# Fitting a minibinder to a helical LuxR-type surface

A surface that mixes hydrophobic and charged side chains poses a chemical problem: a binder must cover exposed carbon without stripping water from polar groups that then find no partner. The largely helical site studied here, on an HTH luxR-type domain-containing protein from Actinomycetes, set leucines and valines beside arginines and carboxylates.

Target sequence: MERLTRDLPGDLAVLVDLDWQSGTGHALTGKPDWLHEAPLDSLINAHMRVHPLLRHYAHSADRTPLTLDDLADERWWKSEAYHAGKAAIGIDRQLALPLSSRPGQVRGVIMSRTGHGFSDRDLEYAGLARSLLDTVSAHETVTSALTRLADPSELGITVREMAVLALLDEGLTAHAVGSRLRIAERTVVKHKENLYRKLRVHDRVTALNKARALGLLPPPGPRGEQQAAPPNSARARYEAR

Starting minibinder, 73 residues: MKTIYYLQKFELTTLKGNIIRFSVIMPVPEGKENRLEEFYKKLQKKVDPLNKFDGTDLWKIKLLEQEKLFEIN

Folding the sequences together gives this model.
């Protein structure tokens, strides 16, 4: 994910993953390298709720790339939020590439440029790149940049542990997994414990969520990707693509 | 009904030569083996417009390997 942002327009690129309900989030930089030292999470946490692009994607099913010039009015350009971001790290004109996310989350790449806005050609390119990034991001997470992991072998997860993970995702108990794989239930429990340790999780729901976020599990079935989520959710916006 | 689960490993090469590798678990119902090719084609369809836009062939998506994990029923 982070490497893809280096091929996008703008001087700055930040991947964001925000929990809108709590008003907190995480940011990872794709460029420039000095931005890795910037207080991005603090800026986001202080100002995300008034940010025109982030607010728009939080409250709509729209998943087209947009610029600040498309959405902001004089209240934004005079705001403490705008001046704080500009002063701290040079945020000025921005283009957002929204990605598919769960309800109550905002995920995307925010690109920034100092001095001048983004052209219609920049928007066209961003739309093409968004489609590819969204498809890839279904199998890679924000955390992959920290661990560089989207491949089970890089996490030390074995083929047997992957099989257990897949069957747990189908809702099977450890006993049922053992029956399906023709191994003892105690052996399944051992594989599950090893899998949870490698994922740094303590329960099934968290394990499945993290595995899906890391790209180890498919999105909810091929039919699930085509099935509509409620119209006002991120899944509805995903399907509108 | 039998369903075979595959692990597919992909490599994406970008315009600037960056290499990105990722993996997918693909459930394939018996008789539906075309789903493996359909996902690969889906990725290629998203890469082709980027190359057309830049007038190049430098964006590439490649299926590196595919491995059966297990089957159900």
């Amino acid at each position: 994910m982070e490497r893809l942002t280096r091929d996008l327009p703008g001087d700055l690129a930040v991947l964001v993953d925000l929990d809108w309900q709590s008003g907190t989030g995480h940011a990872l930089t794709g460029k420039p390298d000095w931005l890795h030292e910037a207080p991005l999470d603090s800026l986001i946490n202080a100002h995300m709720r008034v940010h025109p692009l982030l607010r728009h994607y939080a409250h709509s099913a729209d998943r087209t790339p947009l610029t600040l010039d498309d959405l902001a009015d004089e209240r934004w350009w005079k705001s403490e939020a705008y001046h704080a971001g500009k002063a701290a790290i040079g945020i000025d004109r921005q283009l957002a590439l929204p990605l598919s996310s769960r309800p109550g989350q905002v995920r995307g790449v925010i690109m920034s440029r100092t001095g001048h806005g983004f052209s219609d050609r920049d928007l066209e390119y961003a739309g093409l790149a968004r489609s590819l990034l969204d498809t890839v991001s279904a199998h890679e997470t924000v955390t992959s940049a920290l661990t560089r992991l989207a491949d089970p072998s890089e996490l030390g997860i074995t083929v047997r542990e992957m099989a257990v993970l897949a069957l747990l995702d189908e809702g099977l108990t450890a006993h049922a997994v053992g029956s399906r794989l023709r191994i003892a239930e105690r052996t399944v429990v051992k594989h599950k414990e090893n899998l949870y340790r490698k994922l740094r999780v303590h329960d099934r729901v968290t394990a499945l969520n993290k595995a899906r976020a890391l790209g180890l599990l498919p999105p909810p079935g091929p039919r699930g990707e085509q099935q509509a989520a409620p119209p006002n959710s991120a899944r509805a916006r995903y399907e509108a693509r | 009904m039998k369903t075979i689960y595959y692990l597919q490993k992909f490599e994406l090469t970008t315009l600037k030569g960056n290499i990105i590798r990722f993996s997918v678990i693909m459930p394939v119902p018996e008789g539906k083996e075309n789903r493996l090719e359909e996902f690969y084609k889906k990725l290629q369809k998203k890469v082709d417009p980027l190359n057309k836009f830049d007038g190049t062939d430098l964006w590439k998506i490649k299926l590196l390997e595919q491995e059966k994990l297990f089957e159900i029923n």

All structures and binding effects described here were computed, not measured. Each design was made from and compared with the reference, the best design up to that point. Substitutions, always in the binder, were carried forward only when a design became the reference.

## Phenylalanine 53 to glutamine

Phe53, on the binder's helix, lay against target Arg121, Glu124, Tyr125 and Leu128. Glutamine was predicted to diminish binding. No reliable pose emerged, so the need for a broad ring here could only be inferred.

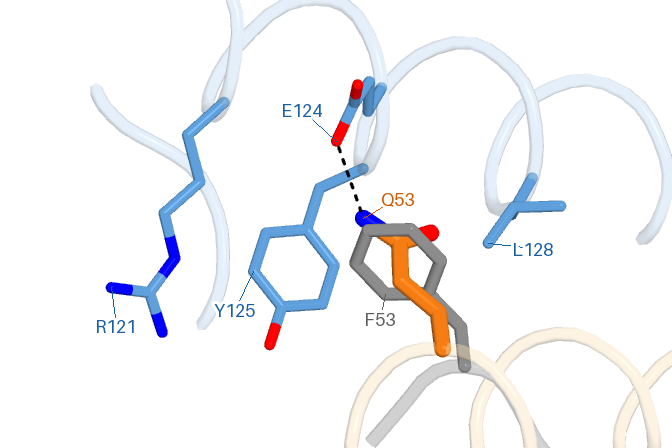
Phenylalanine 53 (gray) to glutamine (orange), with target Arg121, Glu124, Tyr125 and Leu128 (blue). The close-ups each come from a single predicted structure, whose polar contacts are dashed; the description keeps to bonds found in a majority of the models.

## Valine 47 to lysine

On the same helix, Val47 touched target Leu132. The lysine design was expected to be a weaker binder. It could not be placed with confidence, but burying a charge against leucine would plausibly be costly.

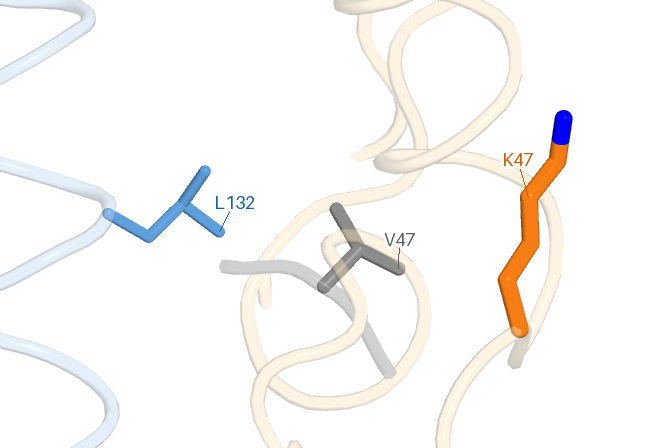
Valine 47 to lysine, overlaid on the earlier pose beside target Leu132.

## Leucine 50 to glutamine

The binder's helical Leu50 sat among target Tyr125, Leu128 and Leu132. This substitution was predicted to be damaging. The pose became uncertain, perhaps because an amide suited these hydrophobic neighbours poorly.

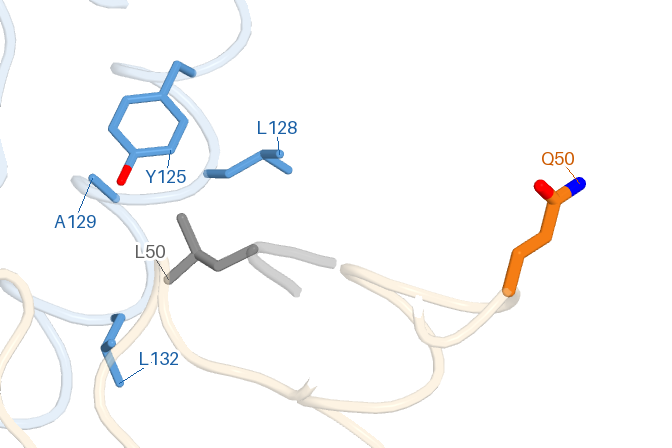
Leucine 50 to glutamine, overlaid on the earlier pose with target Tyr125, Leu128, Ala129 and Leu132.

## Leucine 43 to isoleucine

Leu43, earlier in the binder's helix, rested on target Thr135. Isoleucine was predicted to boost binding, and this design became the reference. Ile43 still touched Thr135, but the binder shifted: its Phe22 reached target His139, and its Ser23 hydrogen-bonded to target Thr143. Moving the side-chain branch may have improved the overall seating, despite contacts lost along the first strand.

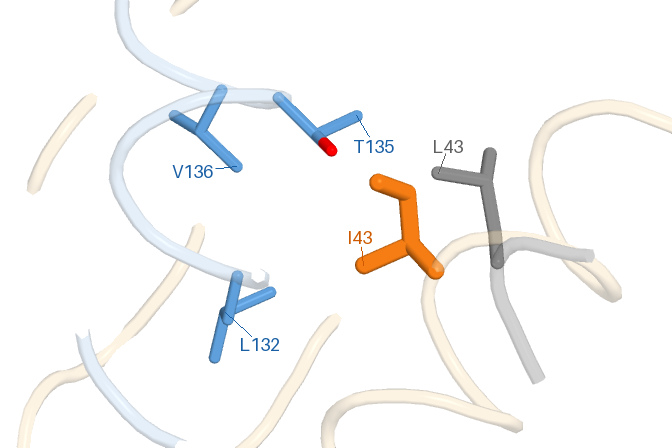
Leucine 43 to isoleucine, with target Leu132, Thr135 and Val136.

## Leucine 15 to serine and valine 24 to asparagine

Binder Leu15, in a loop, touched target Leu8, while Val24, on the second strand, met target His139. Predicted to bind more tightly, this design became the reference. Ser15 only grazed the target and Asn24 kept the His139 contact, while a shift let binder Thr14 hydrogen-bond to target Asp7. That repositioning may have helped, though neither substitution could be credited alone.

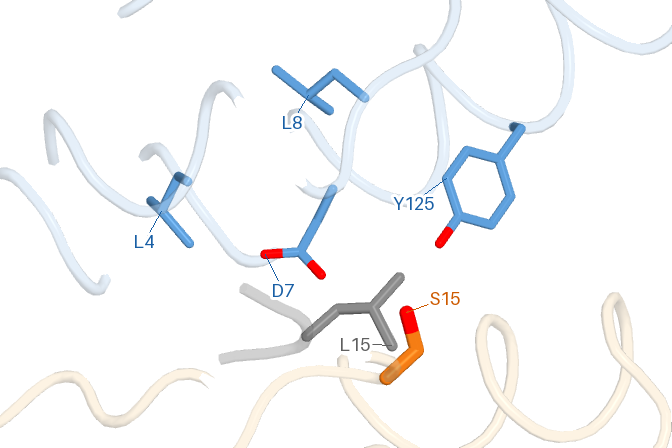
Leucine 15 to serine, with target Leu4, Asp7, Leu8 and Tyr125.

## Phenylalanine 22 to tyrosine

From the binder's second strand, Phe22 contacted target Val136, His139 and Glu140. Tyrosine was predicted to diminish binding greatly. Its ring retained only Val136, suggesting that the added hydroxyl could not be accommodated in the original orientation.

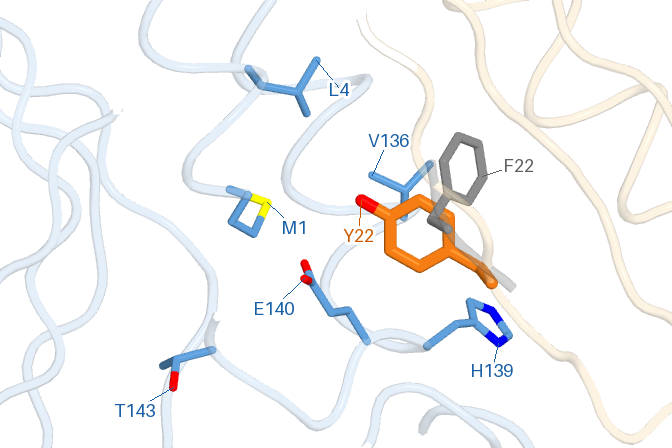
Phenylalanine 22 to tyrosine, with target residues including Val136, His139 and Glu140.

## Leucine 12 to phenylalanine

Leu12, on the binder's first strand, leaned on target Leu132. The phenylalanine design was expected to be a much weaker binder. The ring still reached Leu132, but the backbone hydrogen bond between binder Ser23 and target His139 disappeared. Extra bulk may have disturbed the neighbouring strand.

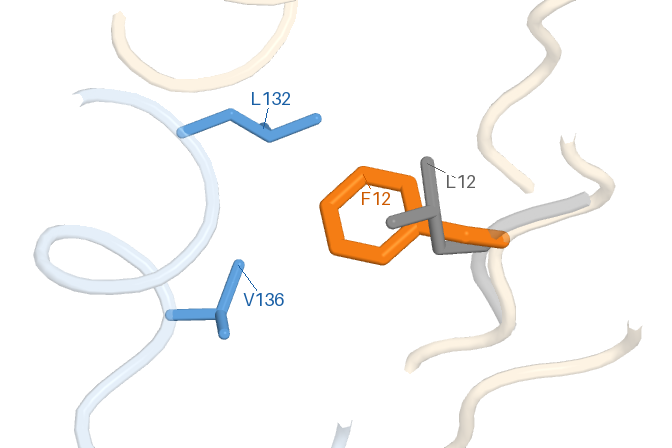
Leucine 12 to phenylalanine, overlaid in the new pose with target Leu132 and Val136.

## Phenylalanine 22 to tryptophan

Binder Phe22 spanned target Val136, His139 and Glu140. With tryptophan, the design was predicted to bind more weakly. The indole kept Val136 and Glu140 but lost His139 as the binder moved, probably reflecting a poorer match in shape.

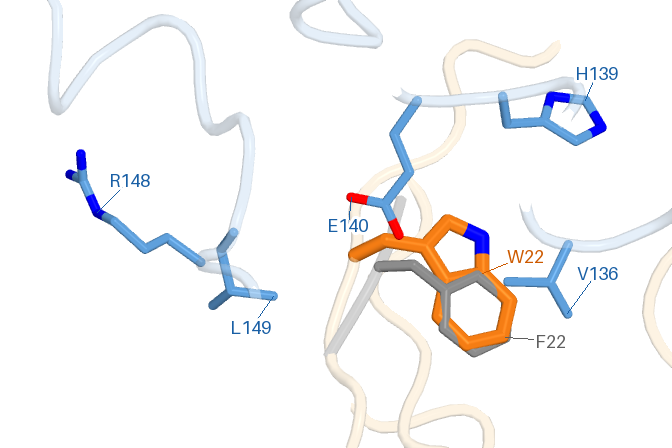
Phenylalanine 22 to tryptophan, overlaid in the new pose near target Val136, His139 and Glu140.

## Asparagine 24 to phenylalanine and phenylalanine 53 to serine

Binder Asn24 touched target His139, and binder Phe53 covered target Arg121, Glu124, Tyr125 and Leu128. Together the substitutions were predicted to be damaging. Phe24 still met His139; Ser53 kept a backbone hydrogen bond to Arg121 but packed only against Tyr125. Lost ring coverage was a likely cause, though not isolated.

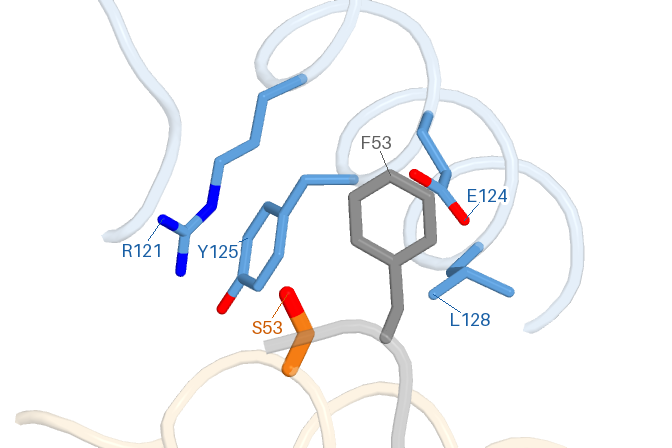
Phenylalanine 53 to serine, with target Arg121, Glu124, Tyr125 and Leu128.

## Threonine 14 to isoleucine and asparagine 18 to phenylalanine

The binder's strand residues Thr14 and Asn18 both hydrogen-bonded to target Asp7, and Asn18 also touched target Arg3. Predicted binding stayed about the same. In a shifted pose, Ile14 met target Leu4 and Asp7, and Phe18 met target Met1 and Leu4. Hydrophobic packing may have offset the lost hydrogen bonds.

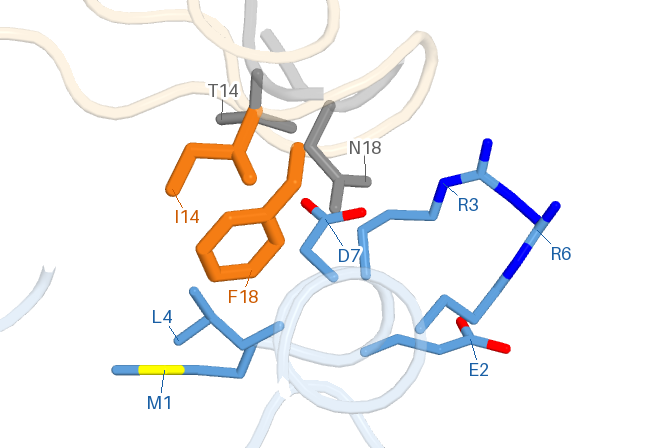
Threonine 14 to isoleucine and asparagine 18 to phenylalanine, near target Met1, Arg3, Leu4 and Asp7.

## Arginine 21 to histidine and phenylalanine 53 to tyrosine

Arg21, on the binder's second strand, brushed target Glu140 and Thr143, while binder Phe53 occupied the patch around target Tyr125. The pair was predicted to be tolerated, without gain. His21 remained peripheral and Tyr53 preserved the ring's packing partners, consistent with an aromatic preference there.

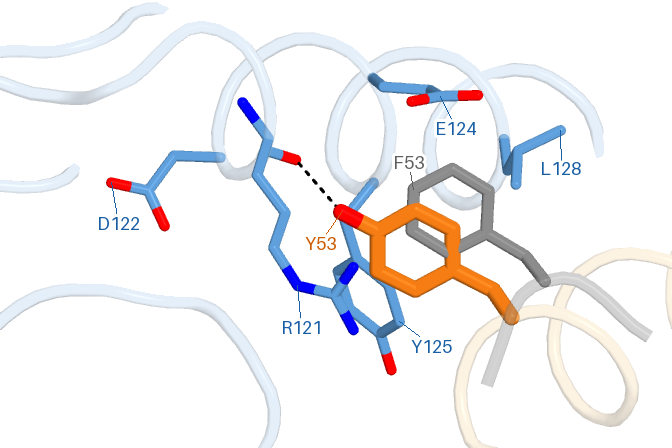
Phenylalanine 53 to tyrosine, near target Arg121, Glu124, Tyr125 and Leu128.

## Phenylalanine 22 to glutamine

The ring of binder Phe22 lay across target Val136, His139 and Glu140. Glutamine was predicted to be severely damaging. No dependable pose was found; presumably a flexible amide could not replace a flat hydrophobic face.

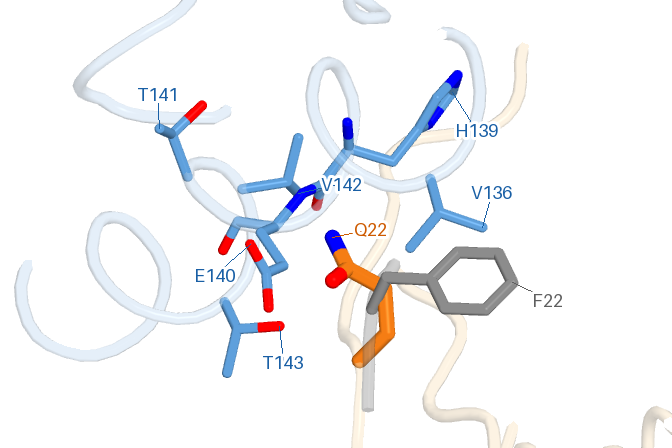
Phenylalanine 22 to glutamine, overlaid on the earlier pose near target Val136, His139 and Glu140.

## Phenylalanine 22 to tyrosine and leucine 69 to glycine

Binder Phe22 engaged target Val136, His139 and Glu140, whereas Leu69, on the third strand, had no stable target partner. This design was predicted to bind far more weakly. Tyr22 again kept only Val136, and Gly69 scarcely reached target Val159. Tyrosine alone had already produced a large predicted loss, leaving glycine's effect unclear.

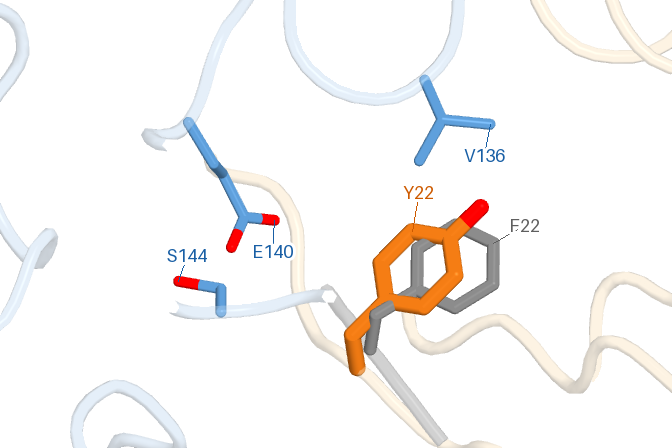
Phenylalanine 22 to tyrosine, overlaid in the new pose with target Val136, Glu140 and Ser144.

## Leucine 50 to phenylalanine

Binder Leu50 nestled among target Tyr125, Leu128, Ala129 and Leu132. Phenylalanine was predicted to diminish binding. It kept those partners, but the binder shifted and its Leu12 left target Leu132. Taken with the glutamine design, this suggested that both size and hydrophobicity mattered.

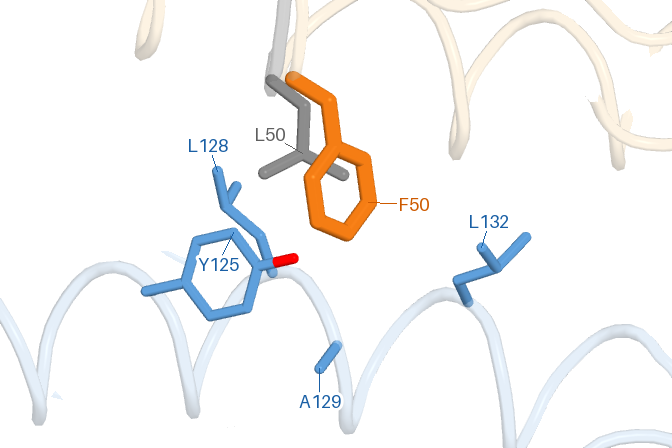
Leucine 50 to phenylalanine, overlaid in the new pose with target Tyr125, Leu128, Ala129 and Leu132.

## Isoleucine 72 to alanine

Ile72, on the binder's third strand, only skimmed target Ala163 and Ala166. Shortening it was predicted to leave binding essentially unchanged. Ala72 made no lasting contact, but there was apparently little to lose.

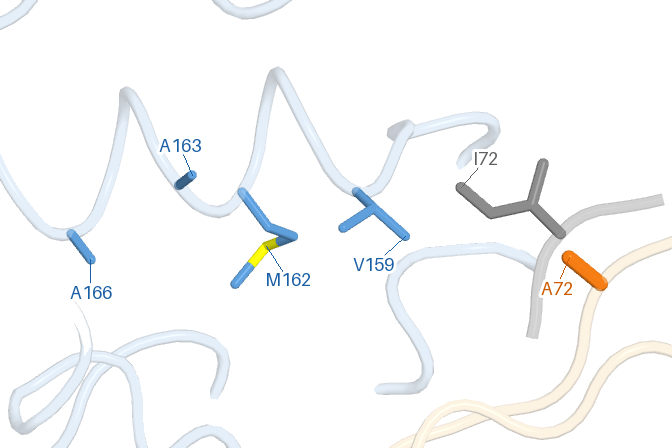
Isoleucine 72 to alanine, with target Val159, Met162, Ala163 and Ala166.

## Leucine 7 to arginine

On the binder's first strand, Leu7 touched target Leu146. Arginine was predicted to be tolerated, with no advantage. It met target Leu149 and hydrogen-bonded to the backbone of target Ala150, perhaps balancing contacts lost along the second strand.

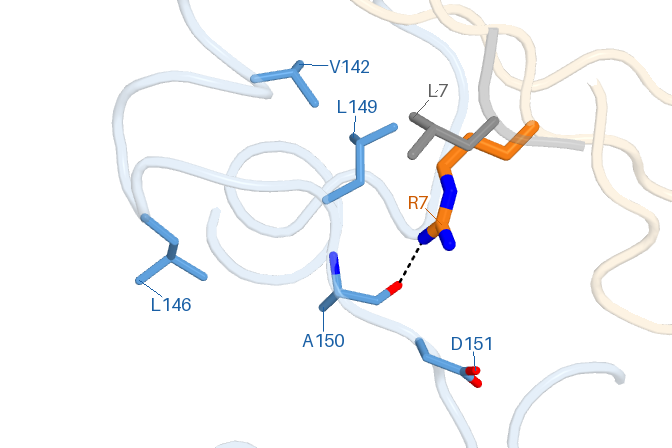
Leucine 7 to arginine, near target Leu146, Leu149 and Ala150.

## Aspartate 54 to glutamate

Asp54, on the binder's helix, lay against target Tyr125. Glutamate was predicted to be advantageous, and this design became the reference. Glu54 added a hydrogen bond to Tyr125, while binder Trp59 lost its own. The extra methylene probably brought the carboxylate within better reach.

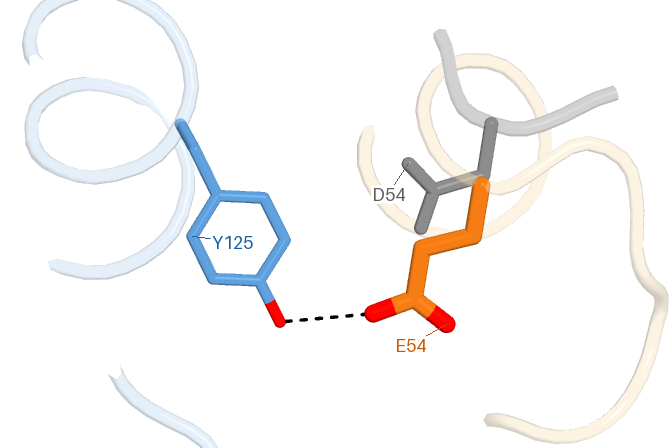
Aspartate 54 to glutamate, with target Tyr125.

## Lysine 68 to glutamate

Lys68, on the binder's third strand, made no persistent target contact. Reversing its charge was predicted to have little effect on binding. Glu68 also stayed clear of the target, which likely explained the indifference.

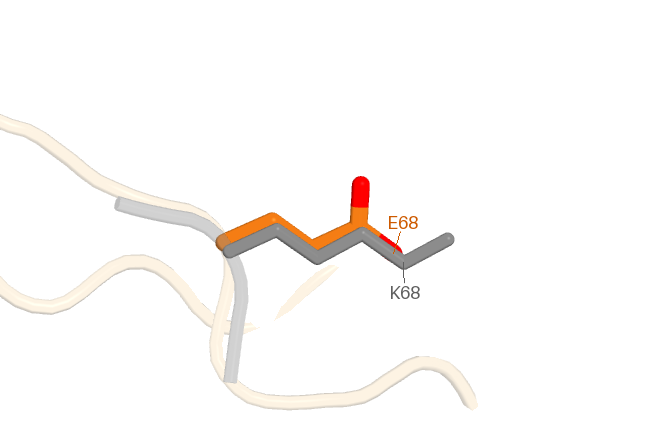
Lysine 68 to glutamate, with no target residue close enough to draw.

## What the predictions favored

The best design combined leucine 43 to isoleucine, leucine 15 to serine, valine 24 to asparagine and aspartate 54 to glutamate. Its interface was confidently modelled, and it was expected to be a much stronger binder than the starting design.

Final sequence: MKTIYYLQKFELTTSKGNIIRFSNIMPVPEGKENRLEEFYKKIQKKVDPLNKFEGTDLWKIKLLEQEKLFEIN

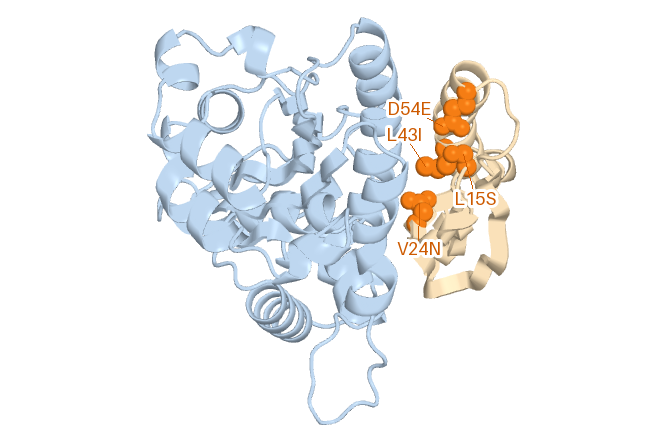
The final complex, with the target pale blue, the binder pale orange and substituted side chains as orange spheres.

The predictions favored aliphatic side chains around target Leu132 and Thr135, supplied by binder Leu12, Ile43, Val47 and Leu50. Binder rings flanked this patch: phenylalanine specifically at position 22, and phenylalanine or apparently tyrosine at 53. Among polar contacts, the favored design paired binder Glu54 with target Tyr125, and binder Ser23 with target His139 and Thr143. Binder positions 7, 68 and 72 appeared more permissive.

On this computed evidence, the binder substitutions to avoid were charge at 47, polar side chains at 50, aromatic bulk at 12 or 50, loss of the ring at 53, and any tested replacement of Phe22.